The target is a DUF2171 domain-containing protein from Sphingomonadaceae.

Target sequence, possibly a single domain of the protein: MSIATINLGDRVRDKITGVEGIVIGITDWLTACRHIGVKREGVDKDGKPWEMMWFDEPNVTVIQPGVYAPAQPDPATGLKAGGPIPNGR

Starting nanobody, numbered sequentially along the chain: QVQLVESGGGLVQAGGTLKLSCAASGSISSFFWMAWYRQAPGKQRELVASITITGSTYYADSVKGRFTISKDNAENTLYLRMNSLKPEDTAVYYCKALALRGYRELDYWGQGTQVTVSS

Co-folded model of the target and the binder:
């Protein structure tokens, strides 16, 4: 009874398509499995970043945890670098 | 907010070498993707080279083998080493960085640095 926990910032691979990338979103659904939003690390043939892709959690394997740190609060809506409370690190 | 400041441009003879720097400031210590673009007079801005957070690189065909992109994550500085410069490389060179914030992709641009290659 263990399910590999997938976290934001993990490098993962979808076993169905073989796509690898960084987890940048996780969505829970009432009547469906979780969906894992993956940003591929390379670029397309024109040198542009790939679009985000969504995969079913059961098909996703963690390759390397914590490759990219979770995002801080949005500077446009939070004050400096995550808002007015600097000591929560 | 993140600010990008380019430096290292200038006038150089054909065949010469320049190294451009793009220093990042602000709250972000690393970006998912960074790039150099250039814009020559009368032309559209074009992608020259890019590098991802894991170090994967891209080069436009016109600069492959002559230009090298690299970055120093500790100093938040992106570099472009330009060798074997040609007059057609004359342009304003811009630094671009992409940060990811949830579903939002935030683009940051520098002000540009002029590179002029004389024949």
């Amino acid at each position: 009874m263990s399910i590999a926990t997938i976290n934001l910032g993990d490098r993962v691979r979808d076993k169905i398509t073989g796509v690898e990338g960084i987890v940048i979103g996780i969505t829970d659904w009432l009547t469906a499995c979780r969906h894992i939003g993956v940003k591929r690390e390379g670029v397309d043939k024109d040198g542009k970043p790939w679009e985000m892709m969504w995969f079913d959690e059961p098909n996703v394997t963690v390759i390397q945890p914590g490759v990219y740190a979770p995002a801080q609060p949005d500077p446009a809506t939070g004050l400096k670098a995550g808002g007015p409370i600097p000591n929560g690190r | 907010q993140v600010q990008l400041v380019e430096s290292g441009g200038g006038l150089v003879q054909a065949g010469g070498t320049l190294k451009l720097s793009c220093a990042a400031s602000g709250s972000i210590s690393s970006f998912f993707w960074m790039a150099w673009y250039r814009q020559a007079p009368g032309k559209q801005r074009e992608l020259v080279a890019s590098i991802t957070i894991t170090g994967s690189t891209y080069y436009a065909d016109s600069v492959k083998g002559r230009f090298t992109i690299s970055k120093d994550n500790a100093e938040n500085t992106l570099y472009l080493r330009m060798n074997s410069l040609k007059p057609e490389d004359t342009a304003v060179y811009y630094c671009k960085a992409l940060a990811l914030r949830g579903y939002r992709e935030l683009d940051y641009w520098g002000q540009g640095t002029q590179v002029t290659v004389s024949s």

All structures here are computed, and whether a change strengthens, weakens or preserves binding is a prediction, not a measurement.

## Design 1: position 53

The starting nanobody is the first reference. Its CDR2 residue Ile53, which packs against target Tyr68, changes to Tyr. For this binder, the change is predicted to help binding, and the design becomes the reference.

The binder shifts, and Tyr53 lies against target Ile22, Glu41 and Pro84, hydrogen bonding to Glu41. Binder Trp33 gains a hydrogen bond to the target's Gly47 backbone, while binder Phe32 trades target Ile22 for Tyr68. Tyrosine probably suits this mixed surface by offering both a ring for packing and a hydroxyl for the carboxylate.

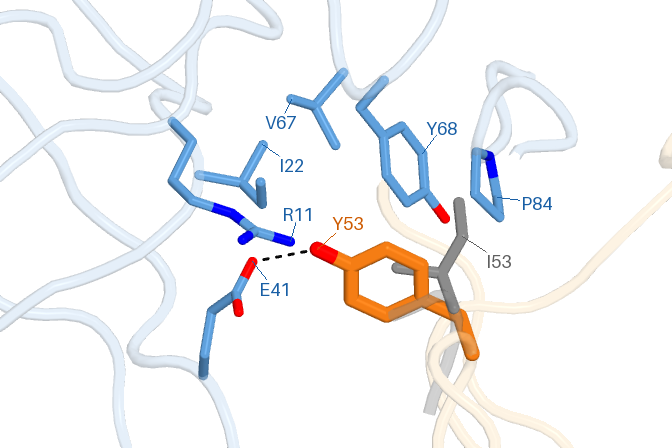
Ile53 to Tyr near target Ile22, Glu41, Tyr68 and Pro84, with the old side chain gray, the new one orange and target residues blue. In every panel, a dashed line is a polar contact in that particular model; some don't hold up in repeat predictions, and the text doesn't count them.

## Design 2: position 32

CDR1 Phe32 changes to Ile. The phenylalanine contacts target Lys39 and Tyr68, and its backbone hydrogen bonds to Tyr68. The change is predicted to make binding weaker, so the reference stands.

Ile32 keeps only Lys39. Binder Tyr53 also loses target Glu41, and binder Leu100 loses Lys39, suggesting that the ring helps seat neighboring loops.

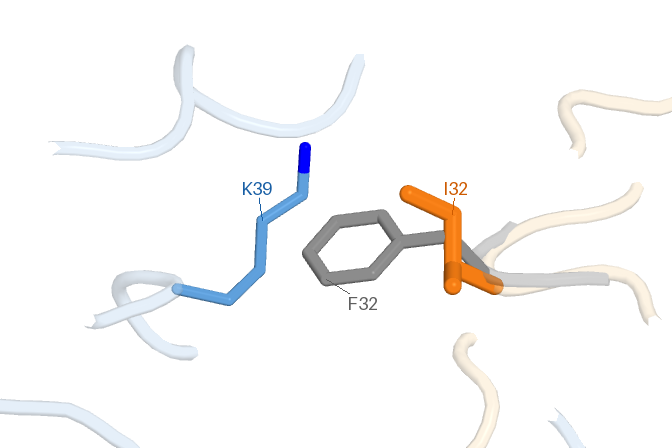
Phe32 to Ile beside target Lys39, with the old binder overlaid on the new pose.

## Design 3: positions 30 and 98

CDR1 Ser30, against target Pro84, changes to Thr, and CDR3 Leu98, against target Pro49, changes to Ile. The variant's predicted engagement with the target fades sharply, and it is set aside.

No reliable binding arrangement emerges. Both new side chains branch next to the backbone and might disturb their loops, but their effects cannot be separated.

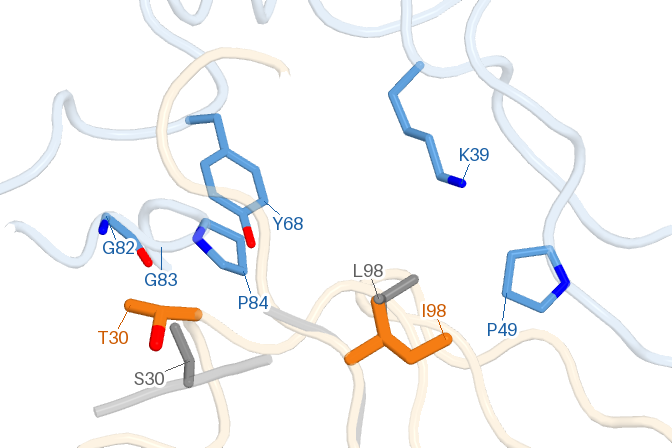
Ser30 to Thr and Leu98 to Ile, placed on the earlier pose near target Pro49, Tyr68 and Pro84.

## Design 4: positions 27 and 50

Binder Ser27, which has no persistent target contact, changes to Ala. CDR2 Ser50, hydrogen bonded to the target's Gly47 backbone, changes to Tyr. For this binder, the pair is predicted to hinder binding and is not kept.

Ala27 also makes no lasting contact. Tyr50 packs against target Gly42 and Val43 as the binder shifts, and binder Trp33 and Leu47 both lose target Gly47. The bulky ring may displace the binder from this loop, although it is not tested alone.

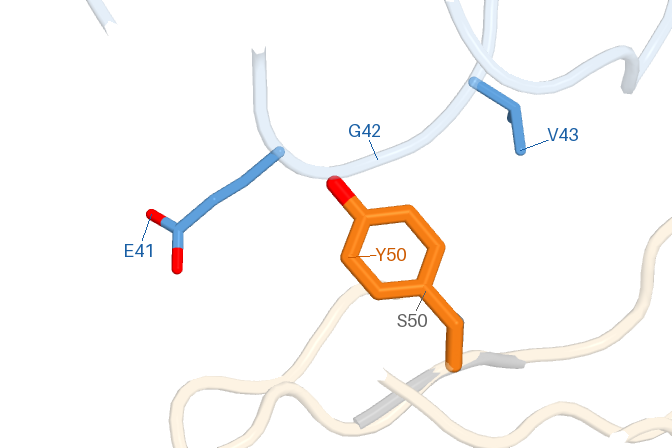
Ser50 to Tyr near target Glu41, Gly42 and Val43, with the old binder overlaid on the new pose.

## Design 5: position 53

Binder Tyr53, which touches target Ile22 and Pro84 and hydrogen bonds to Glu41, changes to Ser. This is predicted to make binding much weaker, leaving the reference unchanged.

The model cannot place the binder with confidence. Serine retains a hydroxyl but probably lacks both the reach to Glu41 and the packing surface of the ring.

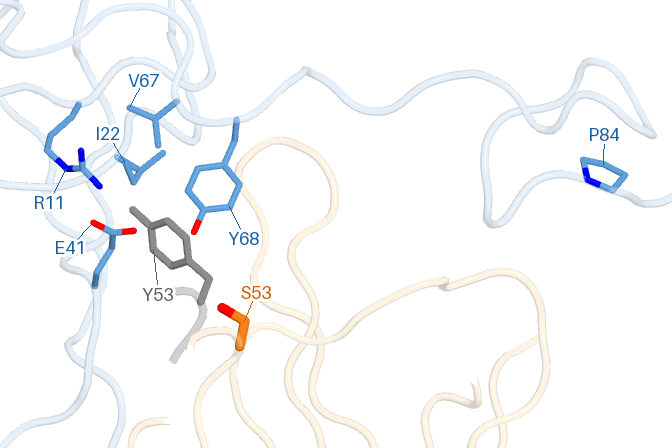
Tyr53 to Ser near target Ile22, Glu41 and Pro84.

## Design 6: position 32

Binder Phe32, in contact with target Lys39 and Tyr68, changes to Leu. The variant's engagement with the target is expected to fade, and the reference keeps Phe32.

The binder shifts, and Leu32 holds only Tyr68. As with isoleucine, binder Tyr53 loses target Glu41 and binder Leu100 loses target Lys39. Hydrophobicity alone seems insufficient, since neither aliphatic residue spans both of phenylalanine's partners.

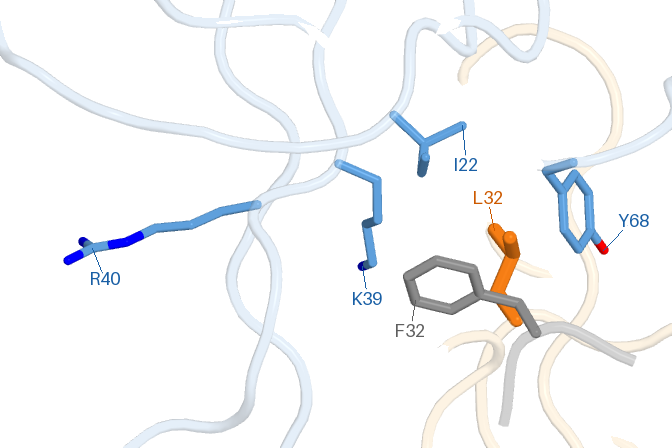
Phe32 to Leu near target Ile22, Lys39 and Tyr68.

## Design 7: position 30

Binder Ser30, which rests against target Pro84, changes to Val. For this binder, the change is predicted to be roughly binding-neutral, and Ser30 stays.

Val30 packs against target Tyr68 and hydrogen bonds to it through the backbone, apparently an even exchange. This tolerance of a branched residue casts suspicion on Leu98 to Ile in design 3, without establishing it as the cause.

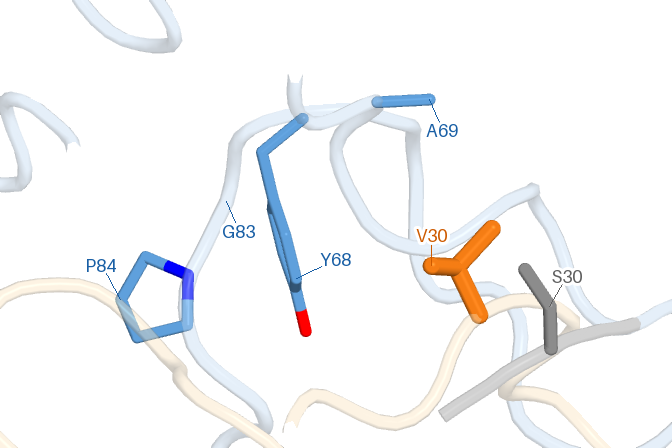
Ser30 to Val near target Tyr68 and Pro84.

## Design 8: position 58

CDR2 Tyr58, lying against target Asp46 and Gly47, changes to Met. The change is predicted to make binding far weaker and is dropped.

No dependable pose is found. Glycine leaves the backbone exposed, and a flat ring probably covers it better than flexible methionine can.

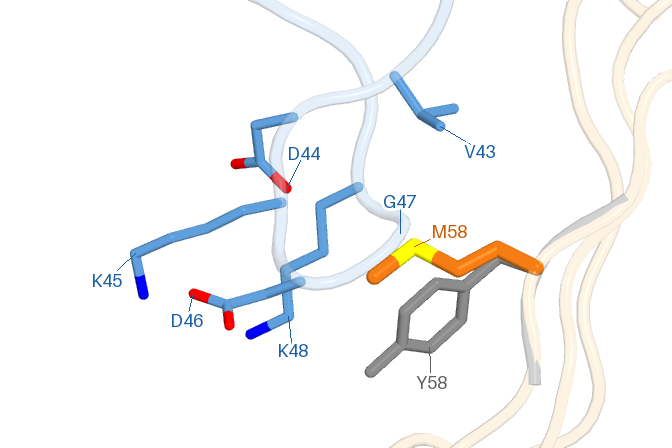
Tyr58 to Met, placed on the earlier pose near target Asp46, Gly47 and Lys48.

## Design 9: position 52

CDR2 Thr52, which only grazes target Val43, changes to Asp. The variant's predicted engagement with the target intensifies, and it becomes the reference, carrying Asp52 and Tyr53.

Asp52 packs against target Gly42 and hydrogen bonds to its backbone, while binder Thr54 gains contact with target Glu41. The short carboxylate side chain seems well placed to accept a backbone hydrogen bond, turning a marginal contact into a specific one.

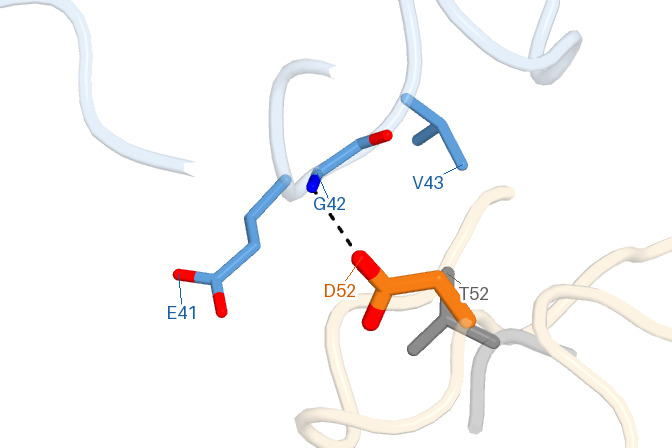
Thr52 to Asp beside target Glu41, Gly42 and Val43.

## Design 10: positions 32 and 100

Binder Phe32 and CDR3 Leu100 both change to Tyr. Each original residue contacts target Lys39 and Tyr68; their backbones hydrogen bond to target Tyr68 and Gly82, respectively. For this binder, the pair is predicted to hinder binding severely, and neither change is kept.

The complex has no convincing pose. Enlarging two residues that share the same patch may crowd it, though either change alone could be responsible.

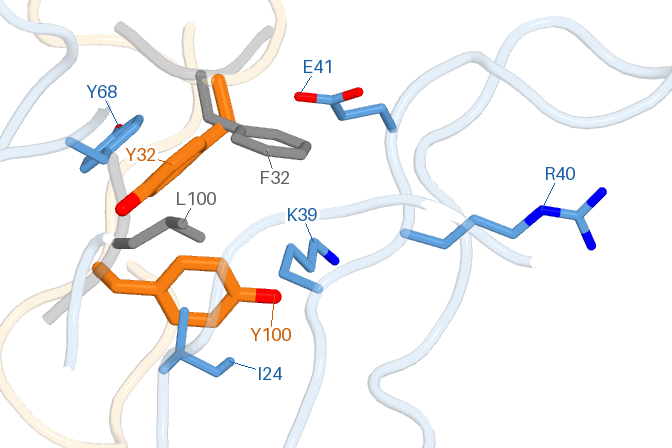
Phe32 to Tyr and Leu100 to Tyr, placed on the earlier pose near target Ile24, Lys39 and Tyr68.

## Design 11: positions 31 and 98

CDR1 Phe31, which brushes target Tyr68 and Pro84, changes to Val, and binder Leu98, against target Pro49, changes to Phe. Together they are predicted to make binding much weaker, so the reference stands.

Val31 only skims Tyr68, and Phe98 contacts target Lys39 instead of Pro49. Binder Trp33 loses target Gly47 and Lys48, and binder Asp52 loses its packing against target Gly42. A loosened hold on this loop may explain the decline, but neither change is isolated.

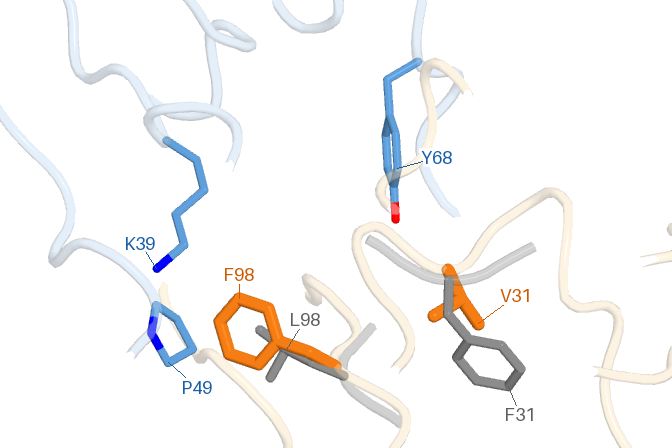
Phe31 to Val and Leu98 to Phe near target Lys39, Pro49 and Tyr68.

## Design 12: positions 50 and 54

Binder Ser50, hydrogen bonded to the target's Gly47 backbone, changes to Gln, and CDR2 Thr54, against target Glu41, changes to His. The variant's engagement with the target is expected to fade steeply, and it is not retained.

Its placement is too uncertain to assign contacts. Both replacements are larger and may not fit where CDR2 closely approaches the target loop.

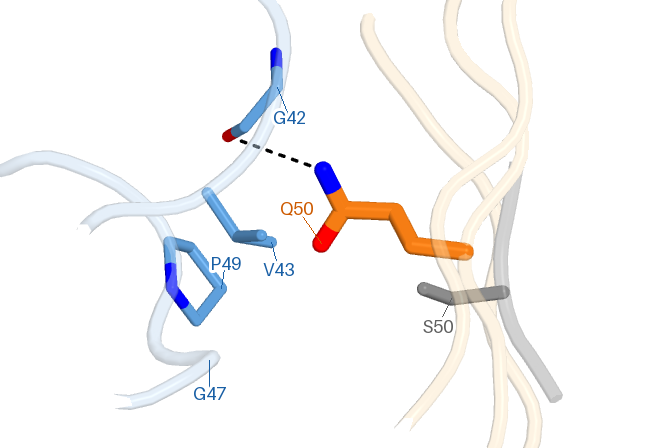
Ser50 to Gln near target Gly42, Val43, Gly47 and Pro49.

## Design 13: positions 31 and 54

Binder Phe31, lightly touching target Tyr68 and Pro84, changes to Trp, and binder Thr54, against target Glu41, changes to Gln. For this binder, the pair is predicted to hinder binding greatly, and the reference is unchanged.

Trp31 makes only glancing contact with Tyr68, as does Gln54 with target Arg11 and Glu41. Binder Trp33 and Asp52 lose their hydrogen bonds to the backbone of target Gly47 and Gly42. The added bulk appears to offer little in return, though the responsible change is unclear.

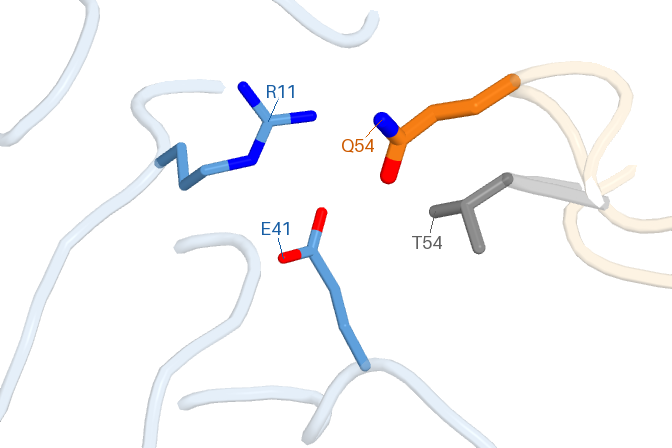
Thr54 to Gln near target Arg11 and Glu41.

## Design 14: positions 50 and 54

Binder Ser50, bonded to the target's Gly47 backbone, changes to Asn, and binder Thr54, against target Glu41, changes to Glu. The combination is predicted to make binding far weaker and is discarded.

No credible pose results. Glu54 could repel target Glu41, but variants with His or Gln here also fare badly, making size a possible common factor. Asn50 may contribute as well.

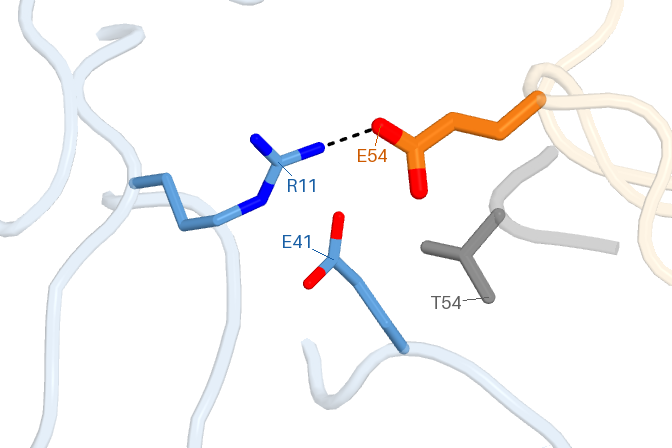
Thr54 to Glu near target Arg11 and Glu41.

## Design 15: positions 53 and 98

Binder Tyr53, which contacts target Ile22, Val67 and Pro84 and hydrogen bonds to Glu41, changes to Arg. Binder Leu98, against target Pro49, changes to Ser. The variant's predicted engagement with the target fades, so neither change carries forward.

The binder shifts, and Arg53 lies against target Tyr68 without forming a salt bridge to Glu41. Ser98 has no stable contact, and binder Phe32 and Leu100 lose Tyr68. Lost packing at either changed position could account for the result.

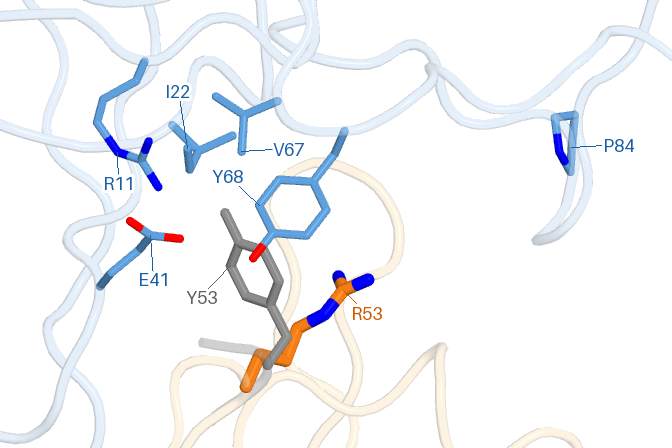
Tyr53 to Arg near target Ile22, Glu41, Val67, Tyr68 and Pro84.

## Design 16: positions 50 and 101

Binder Ser50, hydrogen bonded to the target's Gly47 backbone, changes to Asp, and CDR3 Arg101, against target Leu79, changes to Lys. For this binder, the pair is predicted to hinder binding substantially and is not adopted.

The model settles on no trustworthy pose. Like the other replacements at position 50, aspartate is larger than serine, and it may also be repelled by target Asp46. An effect of Lys101 cannot be excluded.

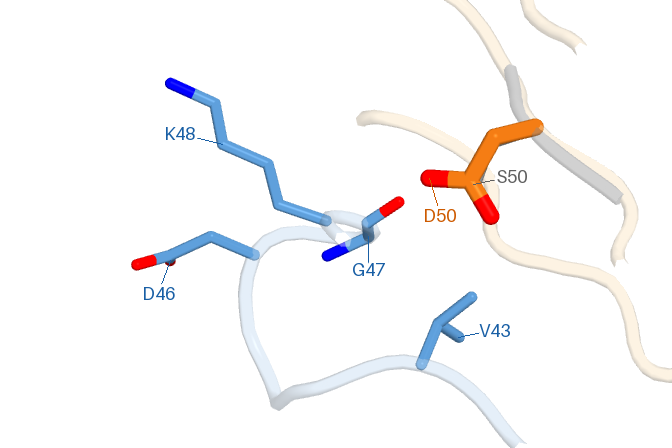
Ser50 to Asp, placed on the earlier pose near target Asp46, Gly47 and Lys48.

## Design 17: positions 56 and 102

CDR2 Ser56, in faint contact with target Gly42, changes to Thr, and CDR3 Gly102, in faint contact with target Ile24, changes to Pro. The pair is predicted to make binding stronger, and both changes join the reference.

Thr56 packs against Gly42 and Pro102 against target Leu8. Binder Phe32 gains target Ile22, and binder Leu100 gains Ile22 and Ile24, although binder Arg101 loses target Leu79. The extra methyl group may fill a small gap, and proline may stiffen CDR3 over a hydrophobic patch; their separate contributions are unknown.

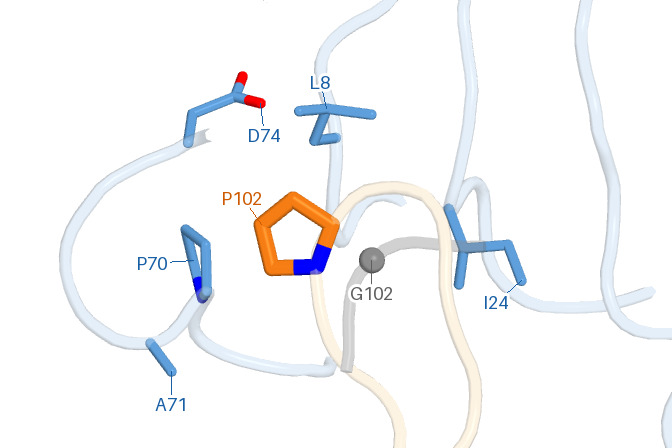
Gly102 to Pro near target Leu8, Ile24 and Pro70.

## Design 18: positions 32 and 52

Binder Phe32, now against target Ile22 and Lys39, changes to His. Binder Asp52, hydrogen bonded to the target's Gly42 backbone, changes to Gln. The variant's engagement with the target is expected to fade markedly, and the reference stands.

The binder shifts: His32 retains only Lys39, and Gln52 contacts target Val43 without the Gly42 bond. Binder Tyr53 loses target Ile22 and Glu41, which new contacts between binder Tyr103 and target Thr27 apparently do not offset. Histidine may be too polar for this site, glutamine too long, or both.

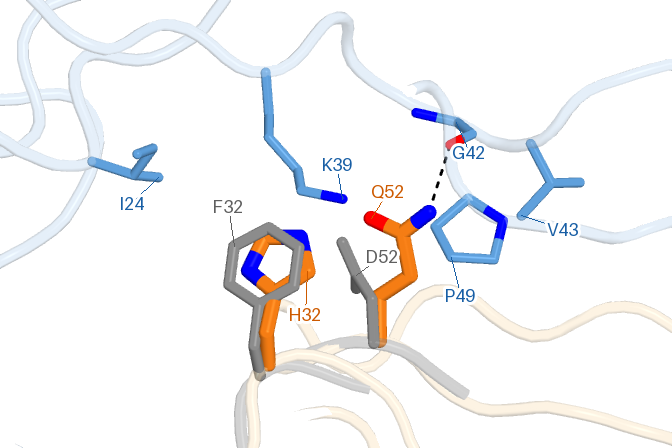
Phe32 to His and Asp52 to Gln near target Lys39, Gly42 and Val43, with the old binder overlaid on the new pose.

## Overall result

Design 17 is the best overall, combining Ile53 to Tyr, Thr52 to Asp, Ser56 to Thr and Gly102 to Pro. Its interface is modelled with confidence, and its predicted binding is far better than that of the starting nanobody.

Final sequence: QVQLVESGGGLVQAGGTLKLSCAASGSISSFFWMAWYRQAPGKQRELVASIDYTGTTYYADSVKGRFTISKDNAENTLYLRMNSLKPEDTAVYYCKALALRPYRELDYWGQGTQVTVSS

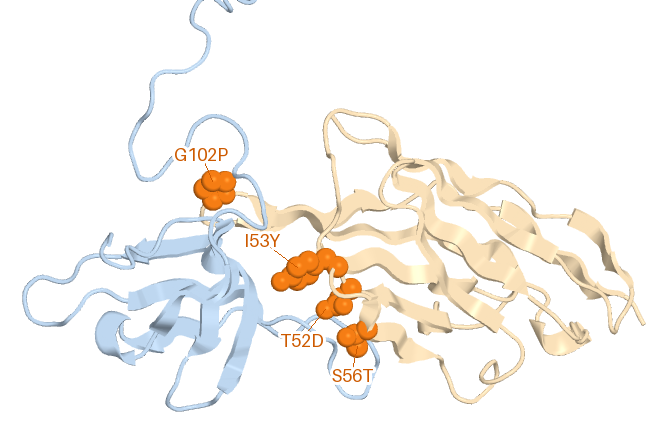
The final complex, with the target pale blue, the binder pale orange and side chains that differ from the start as orange spheres.

## What the predictions favor

Along the target loop from Glu41 to Pro49, the predictions favor short polar side chains that meet the backbone, flanked by aromatic rings. Binder Asp52 bonds to target Gly42, and binder Ser50 and Trp33 to target Gly47. Compact threonines at binder positions 54 and 56, Tyr58 and Leu98 complete the packing. Binder Tyr53 links this loop to the target's strands, bonding to Glu41 while resting on Ile22.

On the surface formed by target Leu8, Ile22, Ile24 and Lys39, the predictions favor nonpolar side chains: binder Phe32, Leu100 and Pro102. Binder Tyr103 adds a backbone hydrogen bond with target Ile24, and binder Glu105 forms a salt bridge with target Lys39, though neither is varied here.

Single changes argue against removing the rings at binder positions 32, 53 and 58, whereas position 30 tolerates valine. Enlarging binder position 50 or 54, or replacing Leu98, also appears unfavorable, but that evidence comes only from paired changes.